# Mutating a nanobody against a DUF4178 domain-containing protein

The target is a DUF4178 domain-containing protein from Erythrobacter sp. YT30.

Target sequence: MIPRVSGFSIAELELREPDSGWGLFEIGQVNWSTESGRLDVVMSDNLGELCLSFVEPISFRSQDEGDMIDYWAVRQDEDIDVAPLYSIEKSAYLAGLSGNAVSSFNGKLSHWLVAGNNQCVEVITYAENCPTVVETERY

Starting nanobody, numbered sequentially: DVQLQASGGGSVQAGGSLRLSCVASQNVLSEYTIGWYRQVPGSQRERVALISKGFILLAGSVEGRFTISRDNAKNSIYLQMNNLKPEDSAVYYCRAGGGNDYWGQGTQVTVSS

In silico complex, binder last:
């Protein structure tokens, strides 16, 4: 199974000027609220702070950045820019979640990768629940 | 080549709700980053909410109050604005961004205290 990776650059998110350099993001918080059903990942680089929000995640996990070797190999092979957020297709993580969540939704699931220099957070959501990005601080 | 028509503005008291609509002339909503900007006279347009294929972007000032959505069958995007505040008063413009920038006509939102 060879994953497919698509990155969402800061310029593509229209958060910063198109020719701005990429900072290395560091994840500072991972907040799960059972009350709101929302997972918030707070991350920052040298230019500012982002909050990435995932509504009603089916599954999520924190991973050491070094354990994501297969994703980084595909990113390099496909010349995909370094980014804070990726969409992953042909996901082994997703394949391992077959069963009740897949059958009850009668639709597609999405696999998201929040990439920090210190760690990564992977999130599985229903495909209709796009992540929401907010720039919470600009330095 | 893409034409955008915004509607749904009006006057409302603080705490109220409005729903803005933007209709595109072509079925291209799935390929463009589309959304809403607003402008108070004498200020630059500010980004409010965008929706793309893979993400939603919200201004911090409207997070939790505004929701952006789309209906590809109607070539439309919507901005549901709840718990409106006087500082939300502005002309709201829809925009489709990509290789070119396309802007709709503005729709006035006025929130009285």
């Amino acid at each position: 199974m060879i994953p497919r990776v698509s990155g969402f650059s800061i310029a593509e998110l229209e958060l910063r000027e198109p020719d701005s350099g990429w900072g290395l993001f560091e994840i500072g918080q991972v907040n799960w609220s059972t009350e709101s059903g929302r997972l918030d990942v707070v991350m920052s680089d040298n230019l500012g702070e982002l909050c990435l929000s995932f509504v009603e995640p089916i599954s999520f996990r924190s991973q050491d950045e070094g354990d994501m070797i297969d994703y980084w190999a595909v990113r390099q092979d496909e010349d995909i820019d370094v980014a804070p957020l990726y969409s992953i297709e042909k996901s082994a993580y997703l394949a391992g979640l077959s069963g009740n969540a897949v059958s009850s939704f009668n639709g597609k699931l999405s696999h998201w990768l929040v990439a920090g220099n210190n760690q990564c957070v992977e999130v599985i959501t229903y495909a209709e629940n796009c992540p929401t990005v907010v720039e919470t601080e600009r330095y | 080549d893409v034409q955008l028509q915004a509607s749904g503005g009006g006057s409302v008291q603080a705490g109220g709700s409005l729903r803005l609509s933007c209709v595109a002339s072509q079925n291209v909503l799935s390929e463009y980053t589309i959304g809403w900007y607003r402008q108070v006279p004498g200020s630059q347009r500010e980004r409010v909410a965008l929706i793309s294929k893979g993400f939603i972007l919200l201004a911090g000032s409207v997070e939790g109050r505004f929701t952006i959505s789309r209906d590809n069958a109607k070539n439309s995007i919507y901005l549901q604005m709840n718990n409106l505040k006087p500082e939300d008063s502005a002309v709201y413009y829809c925009r489709a961004g990509g290789g070119n920038d396309y802007w709709g006509q503005g729709t006035q939102v006025t929130v009285s205290s």

Every structure and outcome here reflects a computational prediction of the interface, not a laboratory measurement.

## G54H/L57V

In the binder's CDR2, Gly54 grazes target Phe8, Trp112, Cys130 and Pro131, while Leu57 rests on target Leu13 and Leu15. What does G54H/L57V do?

Result: It is predicted to be very helpful and becomes the parent sequence. His54 lies against target Phe8 and Trp112, Val57 keeps Leu13, and binder Arg47 picks up Leu15. Histidine may fill space that glycine left empty, though neither mutation is tested alone.

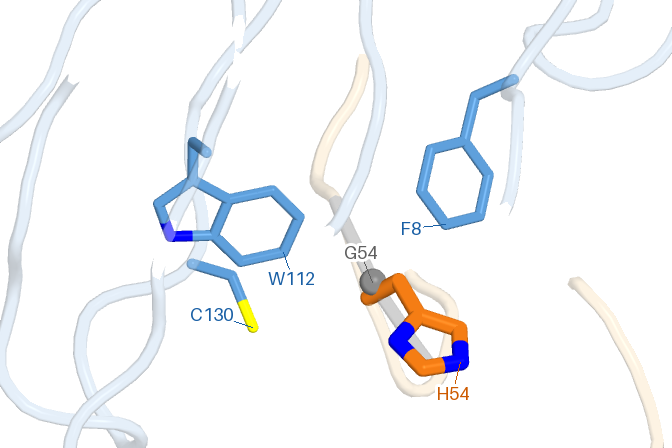
G54H, old residue gray and new orange, with target Phe8, Trp112 and Cys130 in blue. Only one of the repeated predictions is pictured each time, with dashes for its possible hydrogen bonds; the text counts only contacts that most of the models share.

## T33R/F55E

Binder Thr33, in CDR1, brushes target Glu14, and CDR2's Phe55 contacts target Phe8 and Leu13. How does adding two charges with T33R/F55E fare?

Result: The mutant is predicted to be very harmful. The binder docks differently, with Arg33 forming salt bridges to target Asp64 and Glu65, and Glu55 near the like-charged Asp64. The original hydrophobic patch probably accommodates glutamate poorly.

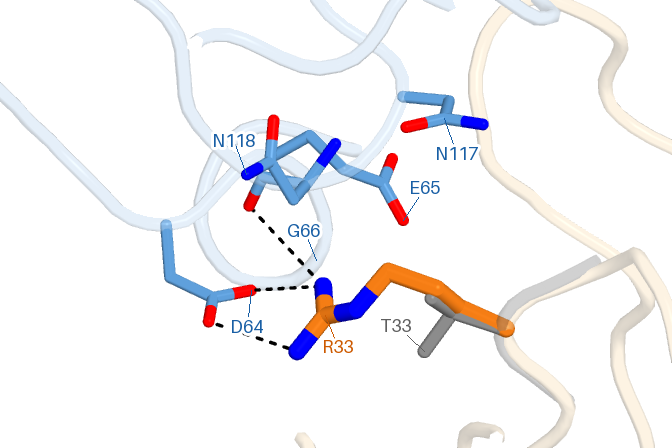
T33R near target Asp64, Glu65 and Asn118, with the old binder laid onto the new pose.

## F55V

What if F55V instead puts a smaller hydrophobic side chain where the binder's ring meets target Phe8 and Leu13?

Result: This is predicted to be helpful and is carried forward. Val55 keeps both contacts and adds target Leu85 and Trp112. Binder Ser52, Lys53 and Ile56 gain target Glu12, Phe8 and Cys130, respectively, although His54 loses Phe8. Valine seems to let the loop settle closer.

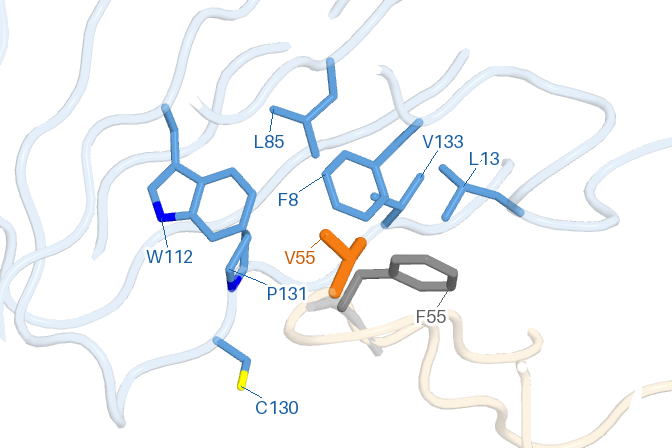
F55V among target Phe8, Leu13, Leu85 and Trp112.

## L58W

CDR2's Leu58 leans on target Thr132 and shares a backbone hydrogen bond with target Val133. What comes of enlarging it with L58W?

Result: The mutation is predicted to be very harmful. Trp58 retains both interactions, so the contacts do not explain the loss.

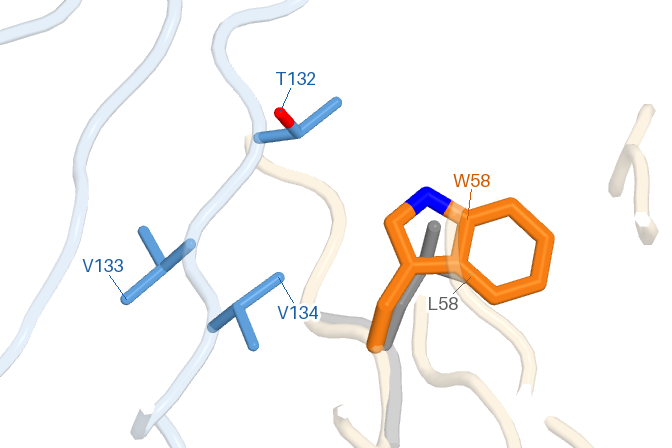
L58W beside target Thr132, Val133 and Val134.

## T33Y/S52K/I56L

Binder Thr33 skims target Glu12 and Glu14. In CDR2, Ser52 hydrogen-bonds to Glu12, while Ile56 touches target Cys130 and Thr132 and pairs backbones with Pro131 and Val133. How does T33Y/S52K/I56L compare?

Result: It is predicted to be harmful. Lys52 forms a salt bridge with Glu12, Leu56 preserves isoleucine's contacts, and Tyr33 finds no stable partner. These contacts reveal no clear cause.

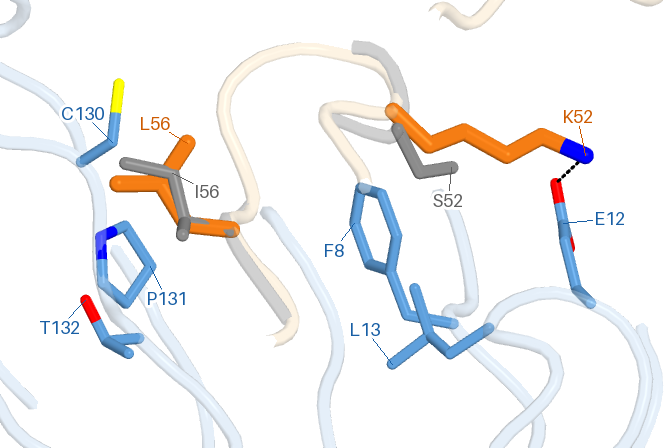
I56L and S52K with target Glu12, Cys130 and Thr132.

## T33V/L58Q

Binder Thr33 sits at the fringe of target Glu12 and Glu14, and Leu58 covers target Thr132. What follows from T33V/L58Q?

Result: The pair is predicted to be very harmful. Val33 stays peripheral, while Gln58 keeps its backbone bond but loses Thr132. Binder Ser52 and Lys53 lose their contacts, and His54 trades target Trp112 for Phe8, suggesting a disturbed CDR2.

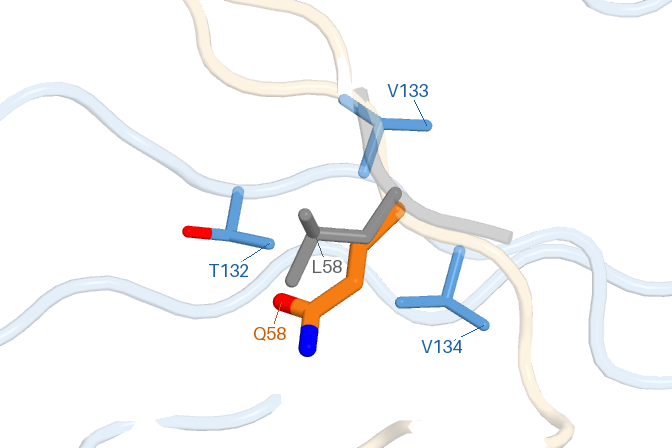
L58Q beside target Thr132, Val133 and Val134.

## V57N/R95F

Binder Val57 now touches target Leu13 and Leu15, and CDR3's Arg95 forms a salt bridge with target Glu14. Where does V57N/R95F lead?

Result: This mutant is predicted to be very harmful. Asn57 hydrogen-bonds to Leu13's backbone, Phe95 has no lasting contact, and binder Tyr37 and Ser52 lose their hydrogen bonds. One new bond probably cannot repay the lost packing and polar pairing.

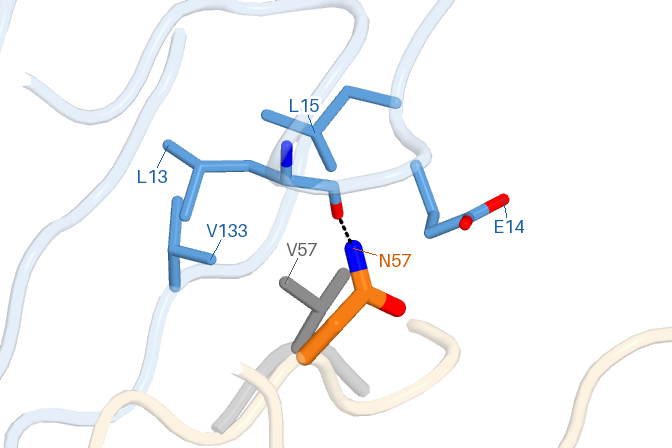
V57N with target Leu13, Glu14, Leu15 and Val133.

## I56T

Binder Ile56 lies across target Cys130 and Thr132. What happens when I56T keeps the branching but adds a hydroxyl?

Result: Threonine is predicted to be harmful. It preserves the backbone pairing and adds hydrogen bonds to target Thr132 and the Pro131 backbone. Isoleucine's lost nonpolar packing is apparently worth more.

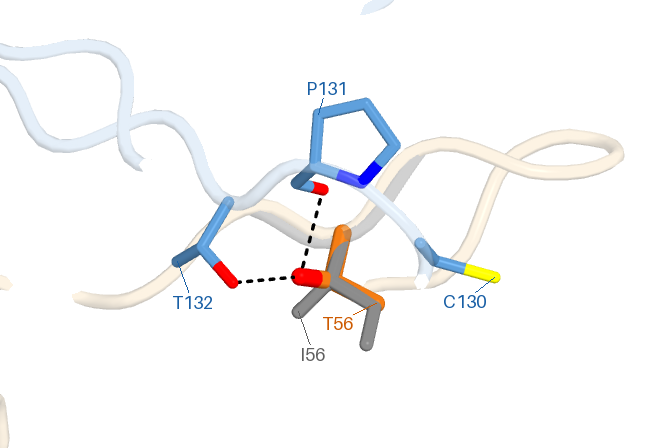
I56T beside target Cys130, Pro131 and Thr132.

## S52G/K53N

In CDR2, Ser52 bonds to target Glu12 and Lys53 rests against target Phe8. What is the effect of S52G/K53N?

Result: The change is predicted to be harmful. Asn53 still reaches Phe8, but Gly52 holds no contact. The missing bond or a more flexible loop could be responsible.

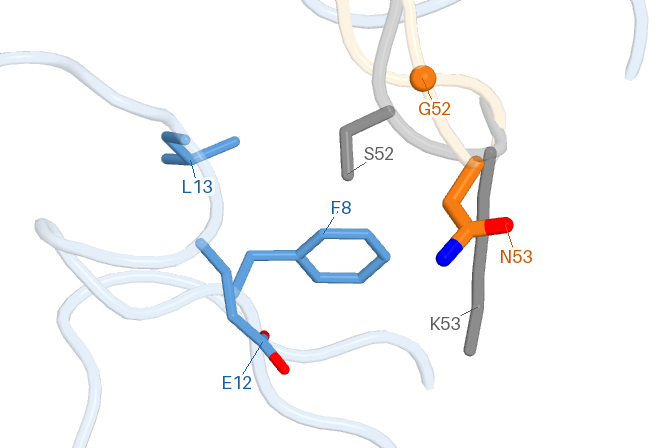
K53N and S52G near target Phe8, Glu12 and Leu13.

## L50K/V55A/I56L

CDR2's Leu50 touches target Glu14, Val55 sits among target Phe8, Leu13, Leu85 and Trp112, and Ile56 covers target Cys130 and Thr132. What about L50K/V55A/I56L?

Result: Together they are predicted to be very harmful, and the binder cannot be placed reliably. Altering three hydrophobic contacts at once may remove too much support.

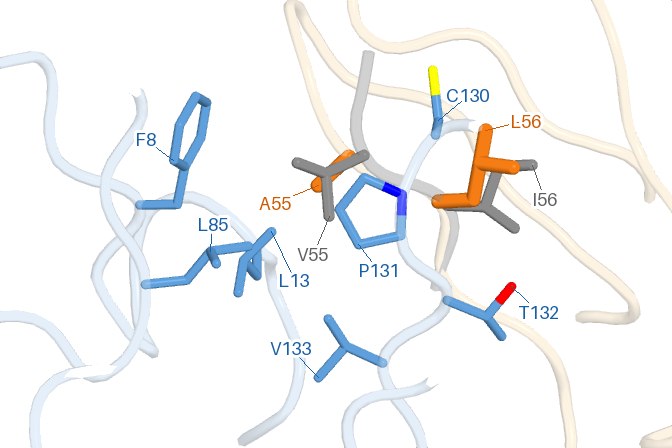
V55A and I56L with target Phe8, Leu13, Cys130 and Thr132.

## R95L

Binder Arg95 pairs its charge with target Glu14. How does the neutral replacement R95L perform?

Result: It is predicted to be harmful. Leu95 only grazes Glu14, while binder Ser52 and His54 lose target Glu12 and Trp112, respectively. The missing salt bridge is the likely cause.

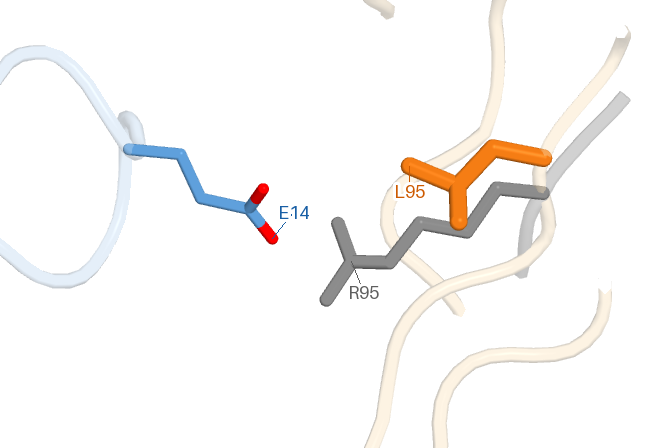
R95L beside target Glu14.

## L50A/V55A

Binder Leu50 meets target Glu14, and Val55 occupies the target's hydrophobic patch. What does trimming both with L50A/V55A do?

Result: The trimming is predicted to be very harmful. Ala50 loses contact, Ala55 only skims the patch, and the neighboring contacts gained with F55V disappear. Methyl groups are probably too short to sustain this packing.

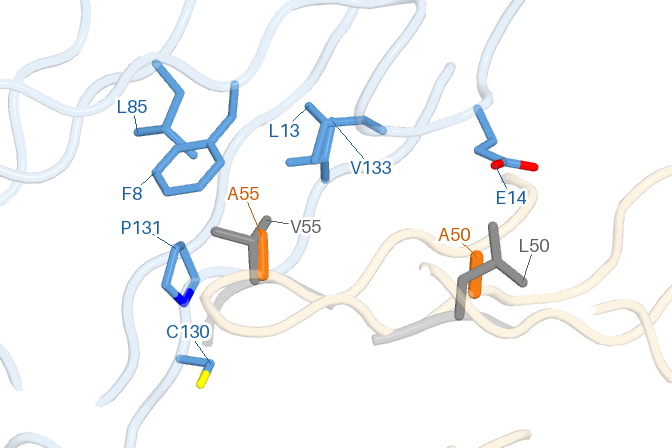
V55A and L50A with target Phe8, Leu13, Glu14 and Leu85.

## S52D/L58Y/A59L

In CDR2, Ser52 bonds to target Glu12, Leu58 touches target Thr132, and Ala59 has no regular partner. How does S52D/L58Y/A59L turn out?

Result: The mutant is predicted to be helpful and becomes the parent sequence. Asp52 nestles against target Phe8, Glu12 and Leu13, despite sharing Glu12's charge. Tyr58 keeps only the backbone bond to target Val133, and Leu59 remains unengaged. Added packing may outweigh repulsion, but no single mutation can take the credit.

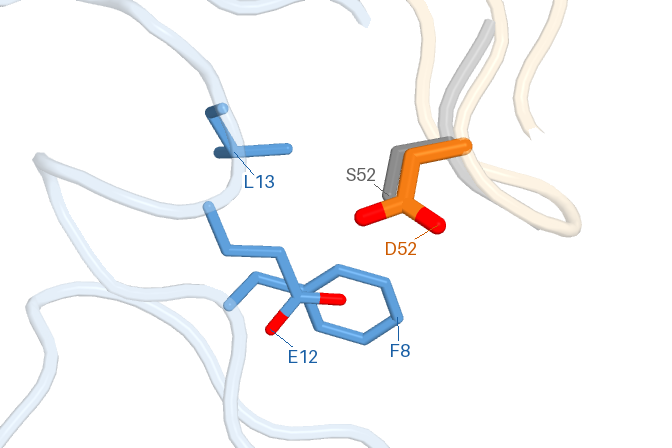
S52D among target Phe8, Glu12 and Leu13.

## I56Y

Binder Ile56 still contacts target Cys130 and Thr132. What happens when I56Y introduces a ring?

Result: Tyrosine is predicted to be very harmful. It keeps Cys130 and the backbone pairing, but loses Thr132 as the binder shifts. The ring probably fits this surface less well than isoleucine.

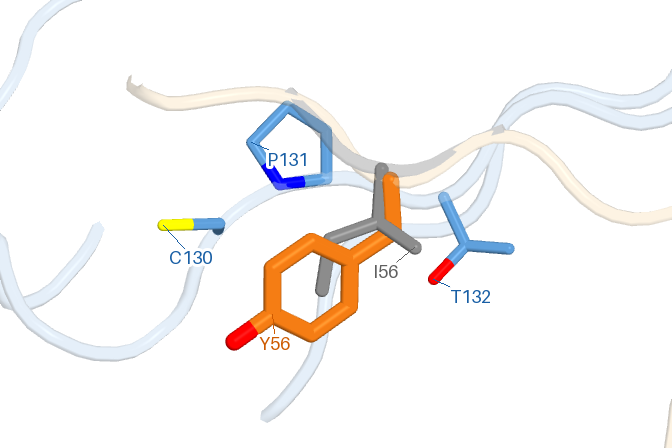
I56Y beside target Cys130, Pro131 and Thr132.

## D52E/V55P/I56P

Binder Asp52 and Val55 both touch target Phe8 and Leu13, while Ile56 pairs with the target backbone. What does D52E/V55P/I56P bring?

Result: It is predicted to be very harmful, leaving no trustworthy binding arrangement. Proline lacks an amide hydrogen and restricts the backbone, so it plausibly disrupts the pairing.

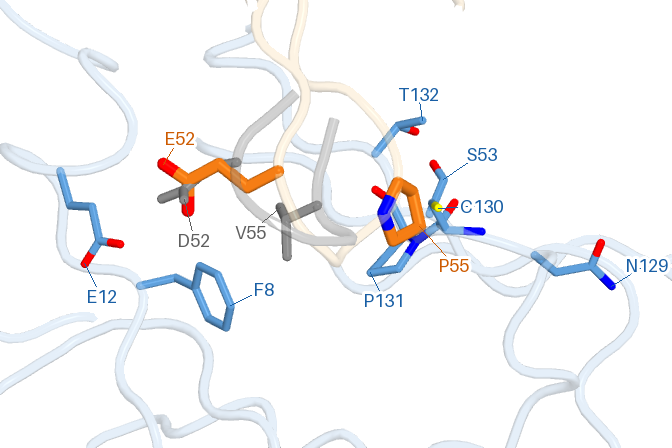
D52E and V55P laid onto the earlier pose, near target Phe8, Glu12 and Pro131.

## L50W/V55F/V57T

Binder Leu50 contacts target Glu14, Val55 fills the hydrophobic patch, and Val57 touches target Leu13, Leu15 and Val133. How does L50W/V55F/V57T fare?

Result: The combination is predicted to be very harmful, and the binder's position becomes uncertain. Two bulky rings may crowd the interface, while threonine brings polarity to a nonpolar site.

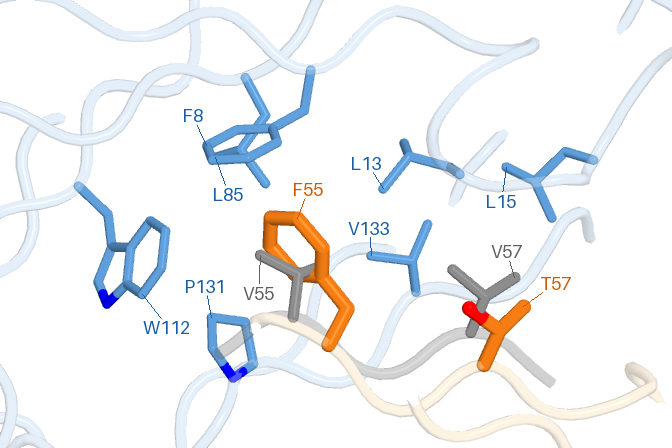
V55F and V57T with target Phe8, Leu13, Leu15 and Trp112.

## R95I

Binder Arg95 still forms its salt bridge with target Glu14. What does R95I do in this parent sequence?

Result: Isoleucine is predicted to be harmful. It makes no persistent target contact, again suggesting that the charge pair matters.

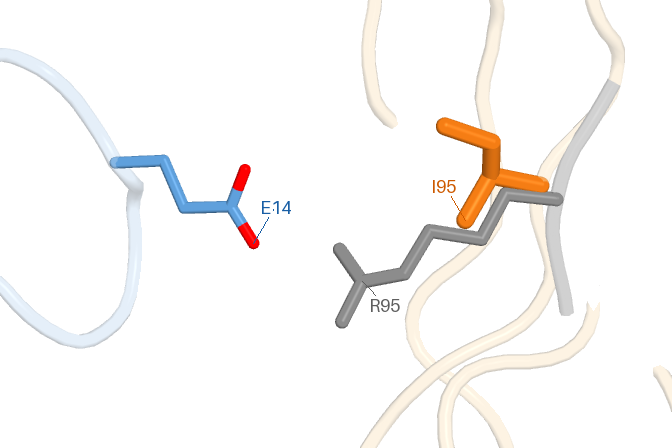
R95I beside target Glu14.

## What the predictions favor

The best design carries S52D/G54H/F55V/L57V/L58Y/A59L. Together these mutations are predicted to be very helpful relative to the start, and the interface is modelled with confidence.

Final sequence: DVQLQASGGGSVQAGGSLRLSCVASQNVLSEYTIGWYRQVPGSQRERVALIDKHVIVYLGSVEGRFTISRDNAKNSIYLQMNNLKPEDSAVYYCRAGGGNDYWGQGTQVTVSS

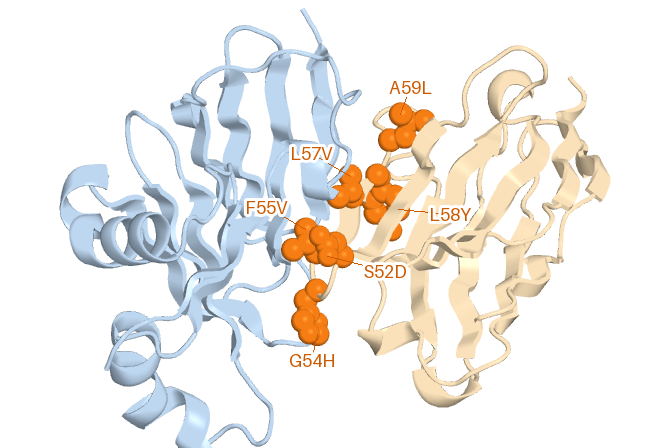
The final complex, target pale blue and binder pale orange, with side chains that differ from the start as orange spheres.

The predictions favor an interface carried by CDR2, with medium-sized hydrophobic side chains. Binder Val55 fits among target Phe8, Leu13, Leu85 and Trp112, flanked by binder Asp52, Lys53, His54 and Val57. Binder Ile56 covers target Cys130 and Thr132, and the backbones of binder positions 56 and 58 pair with the target's Pro131 to Val133 stretch.

They also favor surrounding target Glu14 with the binder's positive Arg95, hydrophobic Leu50, and hydrogen-bonding framework residues Tyr37 and Arg47.

Single mutations in the binder argue against phenylalanine at 55, threonine or tyrosine at 56, tryptophan at 58, and aliphatic residues at 95. Combined mutations suggest, less directly, avoiding charge or alanine at 55, proline at 55 and 56, polar residues at 57, and replacing Leu50.